The target is a carbon-nitrogen hydrolase family protein from Actinomycetes.

Target sequence: MSGYGRVGLSICYDAWFPEHSRHLAWMGAELVLNVVQTPTNDRVQEVVISQANAIVNQNFVASVNAAGPHGVGRSLLVDPEGRVRISATGPEDATLVDVIDLDQVANVRQHGTAGVTRPWDQFAENDDTIPLPLYAGQLDPRLWRQTNSPSTPTNLSTAPA

Starting nanobody, numbered sequentially along the chain: QVQLVESGGGLVQPGGSLRLSCAASGSISDYYSMGWYRQAPGKQRELVAHIILGVLLIYADSVKGRFTISRDNAKNTVYLQMNSLKPEDTAVYYCNEVSQLDGYYLRFGEDDEDSWGQGTQVTVSS

The predicted pose of the binder on its target:
Amino acid sequence: MSGYGRVGLSICYDAWFPEHSRHLAWMGAELVLNVVQTPTNDRVQEVVISQANAIVNQNFVASVNAAGPHGVGRSLLVDPEGRVRISATGPEDATLVDVIDLDQVANVRQHGTAGVTRPWDQFAENDDTIPLPLYAGQLDPRLWRQTNSPSTPTNLSTAPA
Amino acid sequence: QVQLVESGGGLVQPGGSLRLSCAASGSISDYYSMGWYRQAPGKQRELVAHIILGVLLIYADSVKGRFTISRDNAKNTVYLQMNSLKPEDTAVYYCNEVSQLDGYYLRFGEDDEDSWGQGTQVTVSS
Repeated sequence: MSGYGRVGLSICYDAWFPEHSRHLAWMGAELVLNVVQTPTNDRVQEVVISQANAIVNQNFVASVNAAGPHGVGRSLLVDPEGRVRISATGPEDATLVDVIDLDQVANVRQHGTAGVTRPWDQFAENDDTIPLPLYAGQLDPRLWRQTNSPSTPTNLSTAPA
Repeated sequence: QVQLVESGGGLVQPGGSLRLSCAASGSISDYYSMGWYRQAPGKQRELVAHIILGVLLIYADSVKGRFTISRDNAKNTVYLQMNSLKPEDTAVYYCNEVSQLDGYYLRFGEDDEDSWGQGTQVTVSS
């Protein structure tokens, strides 16, 4: 089933809210495509935000910014460890082309960077929730396992109501 | 409802090339994603290549460096150029488009509610 991957869509300032990128990861996105039209030097911040979103959700992020004159370009693709795989260096029209292995998402989440950074895999090892009082909600590992258990039909894929 | 018509399949020797075409009845600039899957006998259908929002190209690991997806918006057509073909590329190749989202994301091959072509056979055999 999941050999195809799932792509989350993020528009403009959505990427500035960690909650949006986190939501996409929790819905099973393995790559988040953020489409923006940024004409100013805050593109420098958006590049950093793209890398941060990839790191904290351990998924790919593609940030595509309009070329000149409506944007300043600098589109990029970031891997689940925050490394930039490909980037446009300036405001010229560019098409980003890369061949990615979406199994890298599962691999990084399972094994971590340097063999240690596995926060989502460790979070999902039991049913303990993390309260989020600001949102009157919680992080529930049963939901994470349900949406991020790709093709293993014998997993605990059903969350209780 | 989008209609998708594939062409360009056939029999080819190993090392050969084929170019698949998928013509769409609507404007392909309106689709979130469009591309190709394949299914060999006895195997599950697998993604080959997709173009997402016209800006991001995705390829299966098994075809990288050999296959190229492209599109021509004026002709409402997506192409799959297949070079250095191998016997393991033998399959029925399906064109697929995604014009609806589930929430904020695209699902590839998880549901059959997306539009699909009827498929075109590619056979790589000596």

Every structure and binding effect described here is a computed prediction, not a measurement.

## Step 1: Y32F and Y104I

Does the variant with Y32F and Y104I bind more or less avidly than the starting design, our first running best?

Prediction: Less avidly. The binder's Tyr32, in CDR1, only grazes the target's Leu9, while its Tyr104, in CDR3, forms a backbone hydrogen bond with that residue. The variant has no reliable modelled pose. Either swap could be responsible, and neither is kept.

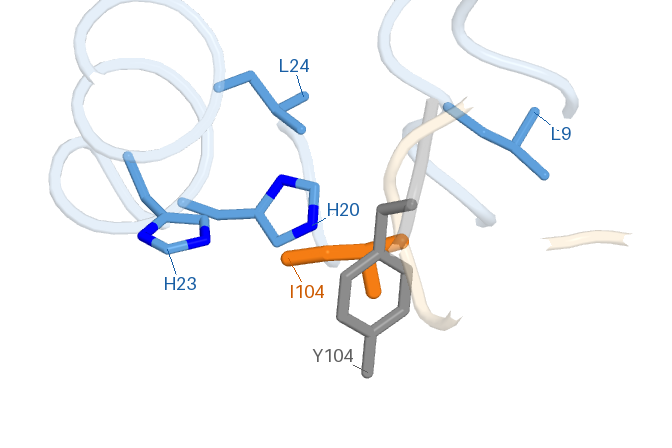
Y104I near target Leu9, His20, His23 and Leu24, with the old side chain gray, the new one orange and target residues blue. These views use one predicted model apiece and draw its polar contacts as dashes; some don't hold up in repeat predictions, and the text doesn't count them.

## Step 2: V55L

Would V55L likely compromise the binder's hold on the target?

Prediction: Yes, it likely would. Val55, in the binder's CDR2, rests against the target's Leu33 and Val64. Leucine is also hydrophobic, though longer, yet the variant cannot be placed with confidence. The contacts do not explain why, and the starting design stands.

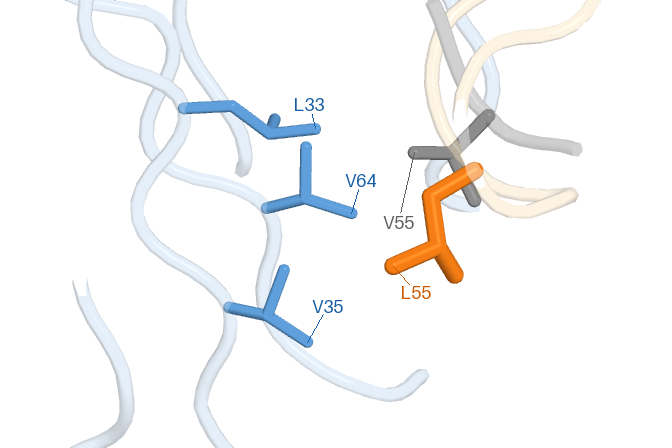
V55L beside target Leu33, Val35 and Val64.

## Step 3: V55L and F108L

Is it correct to say that V55L together with F108L outperforms the running best?

Prediction: Correct; it is expected to bind better. The binder's Leu55 meets target Val35 and Val64, where valine met Leu33 and Val64, and pairs its backbone with Leu96. Nearby, binder Leu56 gains contact with target Leu96, and binder Leu57 gains backbone hydrogen bonds to Leu96 and Asp98.

In CDR3, Phe108 lay against target Tyr4 and Val7. Leu108 keeps the Val7 contact and adds backbone hydrogen bonds to Tyr4 and Gly5, perhaps because a smaller side chain lets the strands approach. Since V55L alone fares worse, F108L makes the difference here, though it is never tested by itself. Both swaps are carried forward.

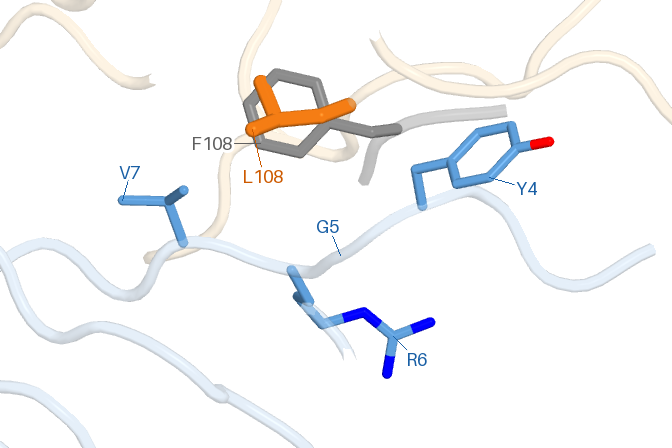
F108L beside target Tyr4, Gly5, Arg6 and Val7.

## Step 4: L106I and G109L

Suppose L106I and G109L were introduced. What would happen to binding?

Prediction: It would probably weaken greatly. In CDR3, Leu106 pairs its backbone with target Val7 and leans on Leu9, while Gly109 skims target Gly3 and Tyr4. No trustworthy pose emerges for the variant. Branching close to the backbone at 106 or lost flexibility at 109 could be the cause. Both swaps are dropped.

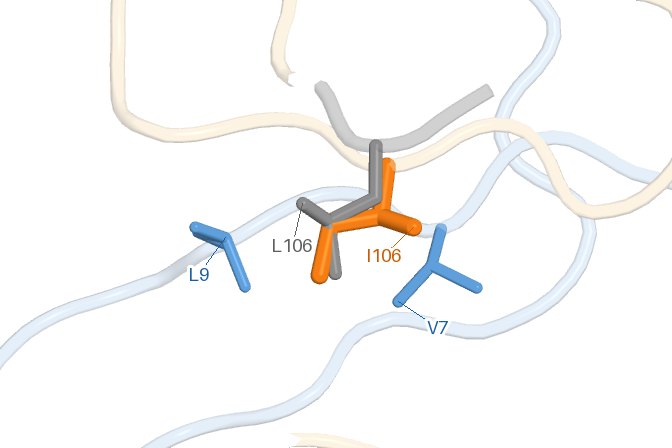
L106I, laid onto the earlier pose, near target Val7 and Leu9.

## Step 5: Y104G

If Y104G were made, would you call the result a stronger or weaker binder?

Prediction: Much weaker. The binder's Tyr104 hydrogen-bonds to target Leu9 through its backbone, which glycine could also do in principle, but the variant's placement becomes uncertain. The side chain may help hold CDR3 in shape for that pairing. Tyrosine stays.

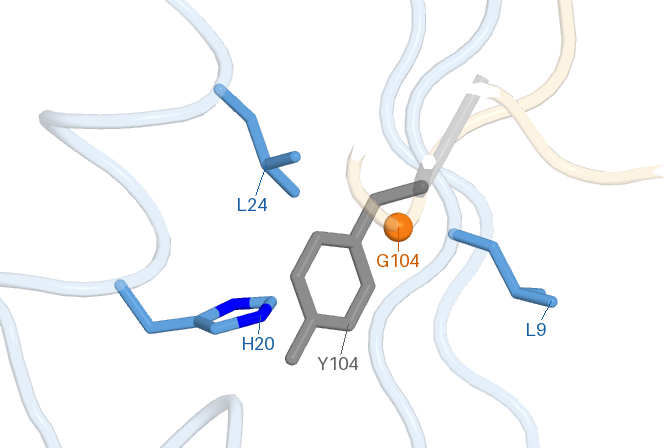
Y104G near target Leu9, His20 and Leu24.

## Step 6: Y105R and E110A

Does the variant with Y105R and E110A bind more or less avidly than the running best?

Prediction: Far less avidly. Tyr105, in CDR3, lies against target Arg6, Leu24, Met27 and Ala29 and hydrogen-bonds to the backbone of His23. Binder Glu110 only brushes the target's N-terminus. The variant has no dependable pose. Both swaps make the loop more positive near target Arg6, so repulsion is plausible, but their effects cannot be separated. Neither is kept.

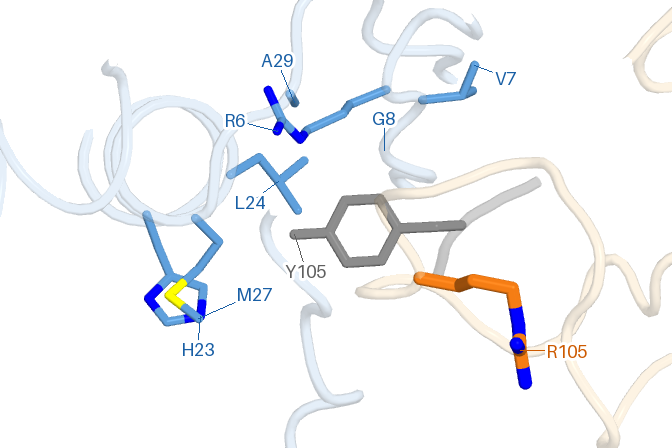
Y105R near target Arg6, His23, Leu24, Met27 and Ala29.

## Step 7: L56V

Would L56V likely loosen the binder's grip?

Prediction: Yes, the grip would probably loosen. Leu56, in CDR2, nestles against target Leu31 and Leu96. With valine, the complex is not modelled confidently. The shorter side chain may fail to reach across this hydrophobic patch, and leucine is retained.

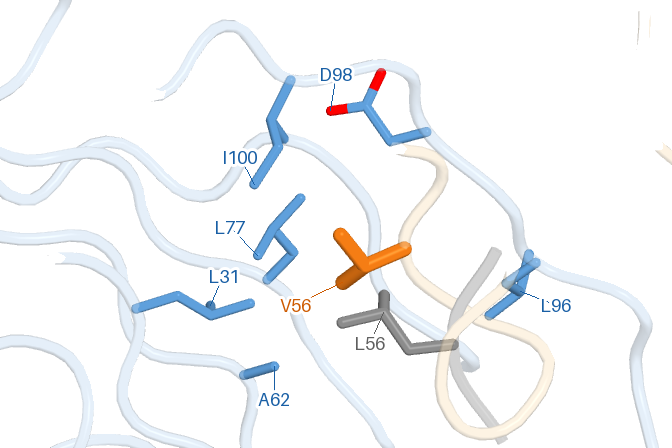
L56V near target Leu31, Ala62, Leu77 and Leu96.

## Step 8: E110W

Is it correct to say that E110W outperforms the running best?

Prediction: Incorrect; it is expected to underperform. Binder Glu110 skims target Met1, Ser2 and Gly3, and tryptophan merely grazes Arg6, so the large ring finds little to bury itself against. Binder Tyr104 gains contact with target His20, but binder Leu108 loses its backbone hydrogen bond to Tyr4. That loss may account for the decline, and the swap is discarded.

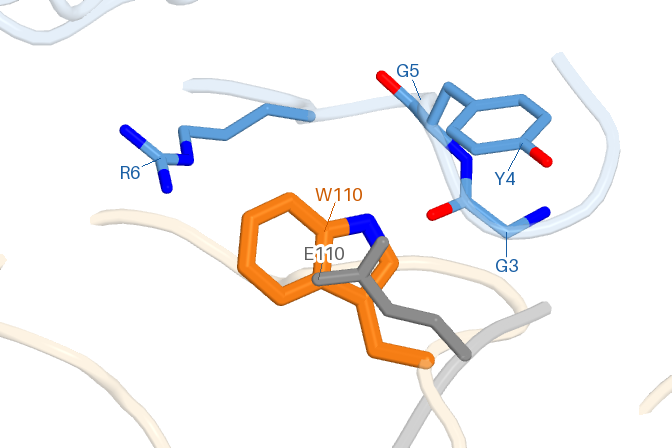
E110W near target Gly3, Tyr4, Gly5 and Arg6, with the old binder laid onto the new pose.

## Step 9: L55A

Suppose L55A were introduced. How would binding respond?

Prediction: It would probably weaken. The binder's Leu55 touches target Val35 and Val64 and pairs its backbone with Leu96. The alanine variant has no well-defined pose, presumably in part because a methyl group covers too little of those valines. Leu55 remains.

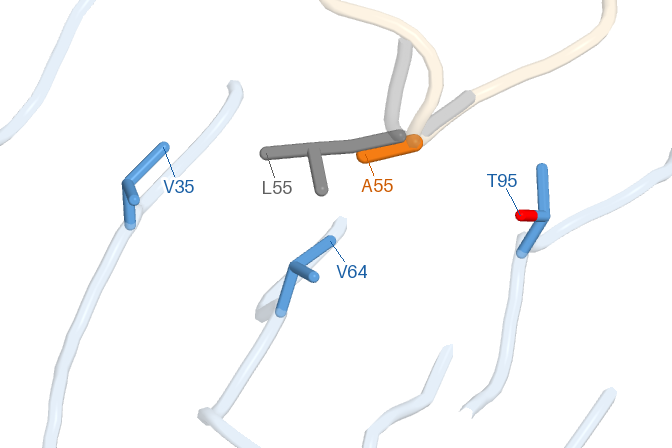
L55A, laid onto the earlier pose, near target Val35, Val64 and Thr95.

## Step 10: L57N and G109Q

With L57N and G109Q, would you call the result a stronger or weaker binder?

Prediction: Much weaker. Leu57, in CDR2, sits on target Val97 and forms backbone hydrogen bonds with Leu96 and Asp98. Binder Gly109 hardly reaches target Gly3 and Tyr4. The variant cannot be positioned reliably. Polar asparagine may suit Val97 poorly, but this step also shares the loss of Gly109 with step 4, so the cause is unresolved. Both swaps are dropped.

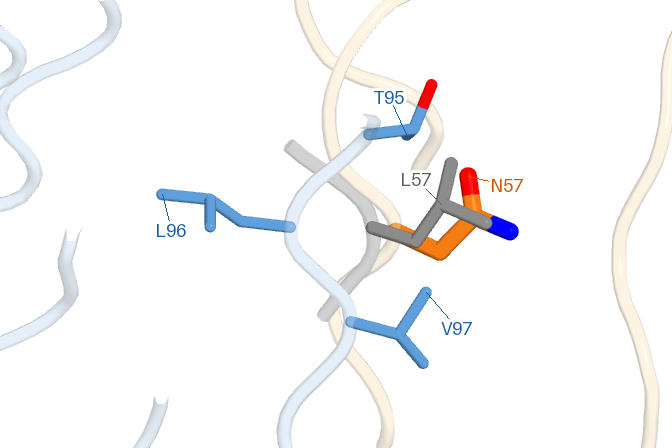
L57N, laid onto the earlier pose, near target Thr95, Leu96 and Val97.

## Step 11: I58L

Does the I58L variant bind more or less avidly than the running best?

Prediction: About equally avidly. Either side chain at this CDR2 position rests on target Ile100, suggesting that the contact tolerates both hydrophobic shapes. Binder Tyr104 also picks up target His20, without evident benefit. The running best keeps Ile58.

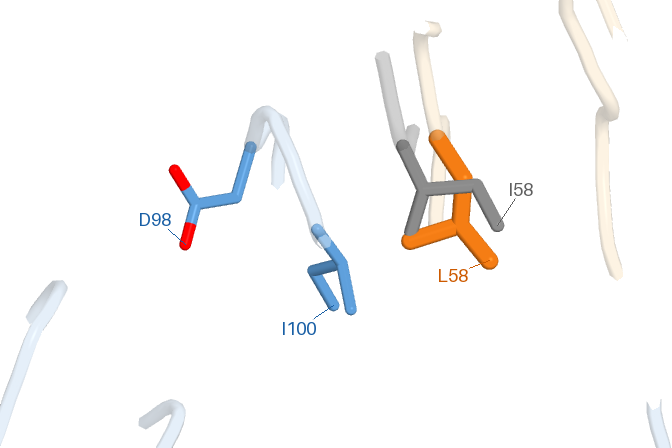
I58L beside target Asp98 and Ile100.

## Step 12: L57I

Would L57I likely compromise the binder's hold?

Prediction: Unlikely; the hold would probably tighten. The binder's Ile57 preserves leucine's backbone hydrogen bonds to target Leu96 and Asp98 and its contact with Val97, and it also reaches Thr95. Isoleucine branches at the beta carbon and favors an extended backbone, which may suit pairing with this target strand. The swap joins the running best.

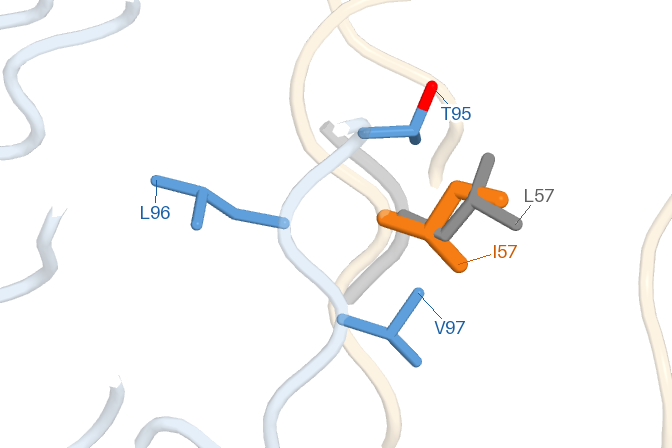
L57I beside target Thr95, Leu96 and Val97, with the old binder laid onto the new pose.

## Step 13: S99T

Is it correct to say that S99T outperforms the running best?

Prediction: Incorrect; it is expected to bind less well. Neither serine nor threonine at this CDR3 position makes lasting contact with the target. Binder Leu108 even gains a contact with target Gly5, so the interface offers no explanation. Ser99 stays.

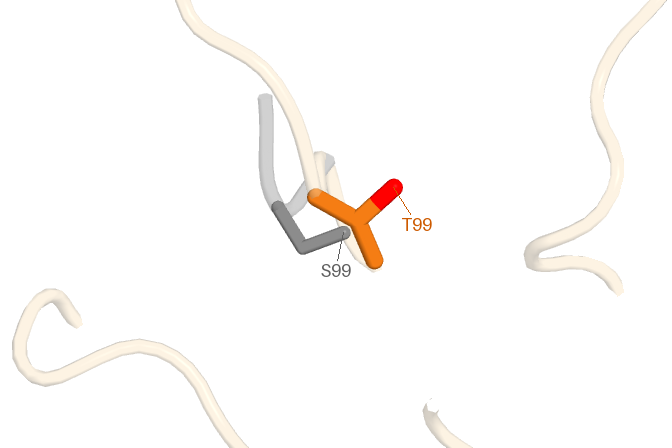
S99T, with no target residue close enough to be drawn.

## Step 14: Y105I

Suppose Y105I were introduced. What would happen to binding?

Prediction: It would likely improve. Binder Tyr105 touches target Arg6, Gly8, Leu24, Met27 and Ala29, whereas isoleucine keeps only Arg6, Met27 and Ala29. Elsewhere, binder Tyr32 settles on target Leu9 and binder Ile58 on Tyr4, while binder Tyr59 loses a backbone hydrogen bond to Ile100.

A compact, strand-favoring hydrophobic residue may seat CDR3 better than the ring does, even though it touches less. Ile105 is carried forward.

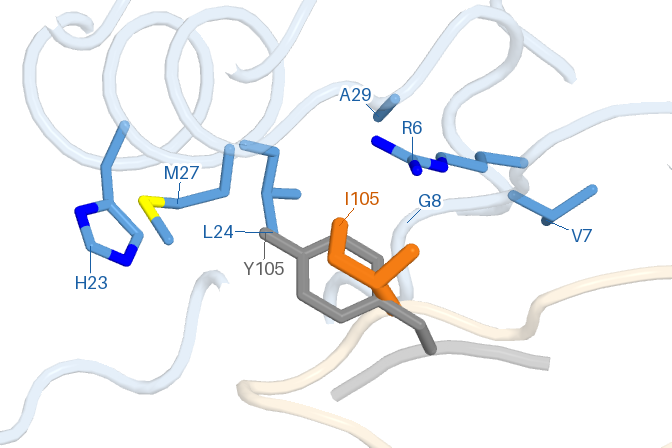
Y105I near target Arg6, Gly8, Leu24, Met27 and Ala29.

## Step 15: E113Y

If E113Y were made, would the binder be stronger or weaker?

Prediction: Neither; it is comparable to before. This CDR3 position has no persistent target contact as glutamate or tyrosine, which probably explains why trading a charge for a ring matters little. The swap is not adopted.

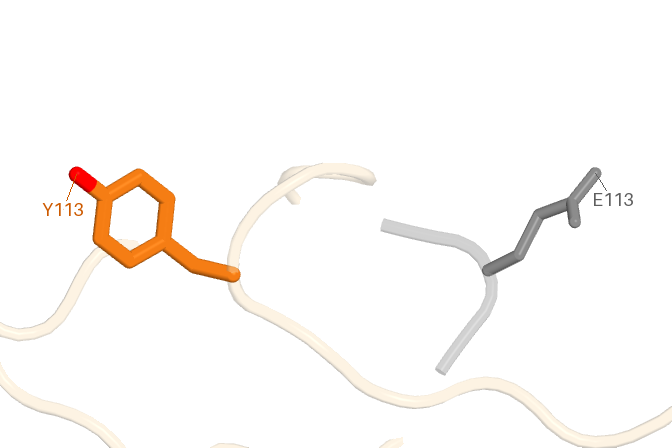
E113Y, with the old binder laid onto the new pose and no target residue close enough to be drawn.

## Step 16: L101R

Does the L101R variant bind more or less avidly than the running best?

Prediction: Less avidly. Leu101, in CDR3, lies against target Leu9, while arginine finds no steady partner. In CDR2, Gly54 and Leu55 lose their hydrogen bonds to target Thr95 and Leu96, and Leu56 leaves target Leu31.

Binder Ile52 and Leu108 gain contacts with target Val7 and Gly5, respectively, and binder Glu110 forms a salt bridge with Arg6, but these apparently do not compensate. A charged side chain seems a poor match for Leu9, and Leu101 is retained.

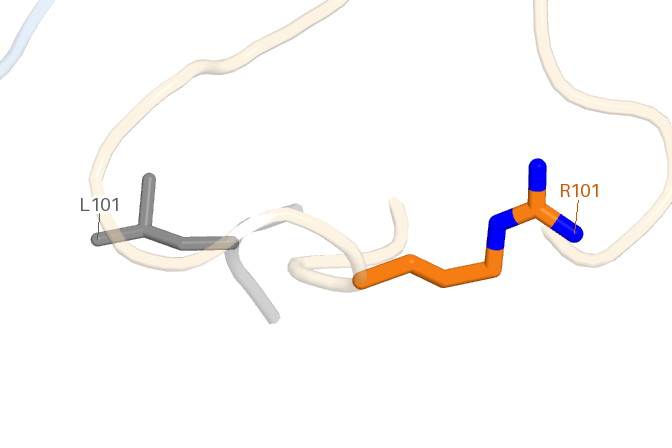
L101R, with the old binder laid onto the new pose and no target residue close enough to be drawn.

## Step 17: R107N

Would R107N likely compromise the binder's hold?

Prediction: Unlikely; the hold probably stays about the same. Arg107, in CDR3, lies against target Arg6 despite their like charges. Asparagine replaces that contact with a hydrogen bond to Arg6, but binder Tyr32 loses touch with target Leu9. The effects may cancel, and Arg107 stays.

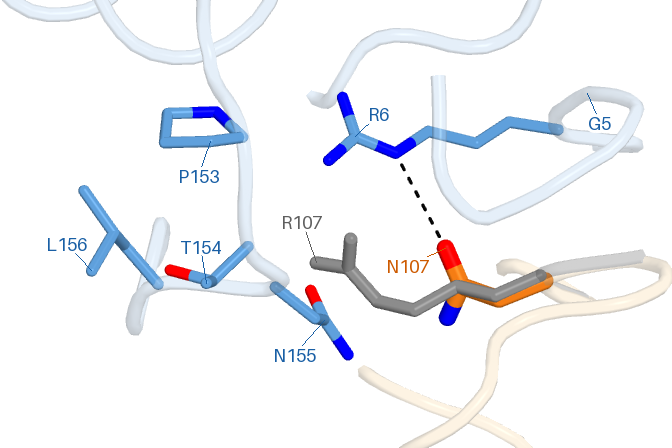
R107N near target Gly5, Arg6, Thr154 and Leu156.

## What this target wants

The best design overall comes from step 14 and carries V55L, L57I, Y105I and F108L. It is predicted to bind far better than the starting nanobody, with a confidently modelled interface.

Final sequence: QVQLVESGGGLVQPGGSLRLSCAASGSISDYYSMGWYRQAPGKQRELVAHIILGLLIIYADSVKGRFTISRDNAKNTVYLQMNSLKPEDTAVYYCNEVSQLDGYILRLGEDDEDSWGQGTQVTVSS

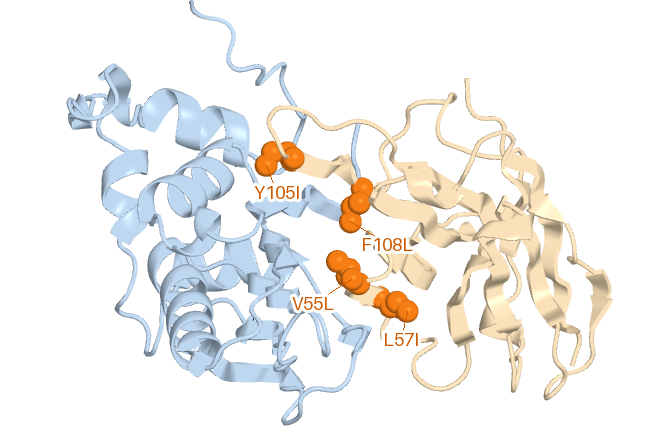
The whole final complex, with the target pale blue, the binder pale orange and the side chains that differ from the start as orange spheres.

The predictions favor a binder that pairs its backbone with exposed target strands and covers the hydrophobic surface beside them. In CDR3, Tyr104, Leu106 and Leu108 hydrogen-bond along the target strand from Tyr4 to Leu9. The models favor keeping a substantial side chain at 104, leucine at 101 against target Leu9, and isoleucine over tyrosine at 105 against Met27 and Ala29. Leucine is preferred to phenylalanine at 108, at least alongside Leu55.

In CDR2, Leu55, Ile57 and Tyr59 pair with the target strand from Leu96 to Asp98. Leucines at 55 and 56 cover target Val35, Val64, Leu31 and Leu96. Position 57 does best with isoleucine, while 58 accepts isoleucine or leucine.

The predictions argue against alanine at binder position 55, valine at 56, threonine at 99, arginine at 101, glycine at 104 and tryptophan at 110. Replacing Gly109 or placing arginine at 105 also looks risky, although each is tested only alongside another swap. Asparagine at 107 and tyrosine at 113 are tolerated but bring no predicted gain.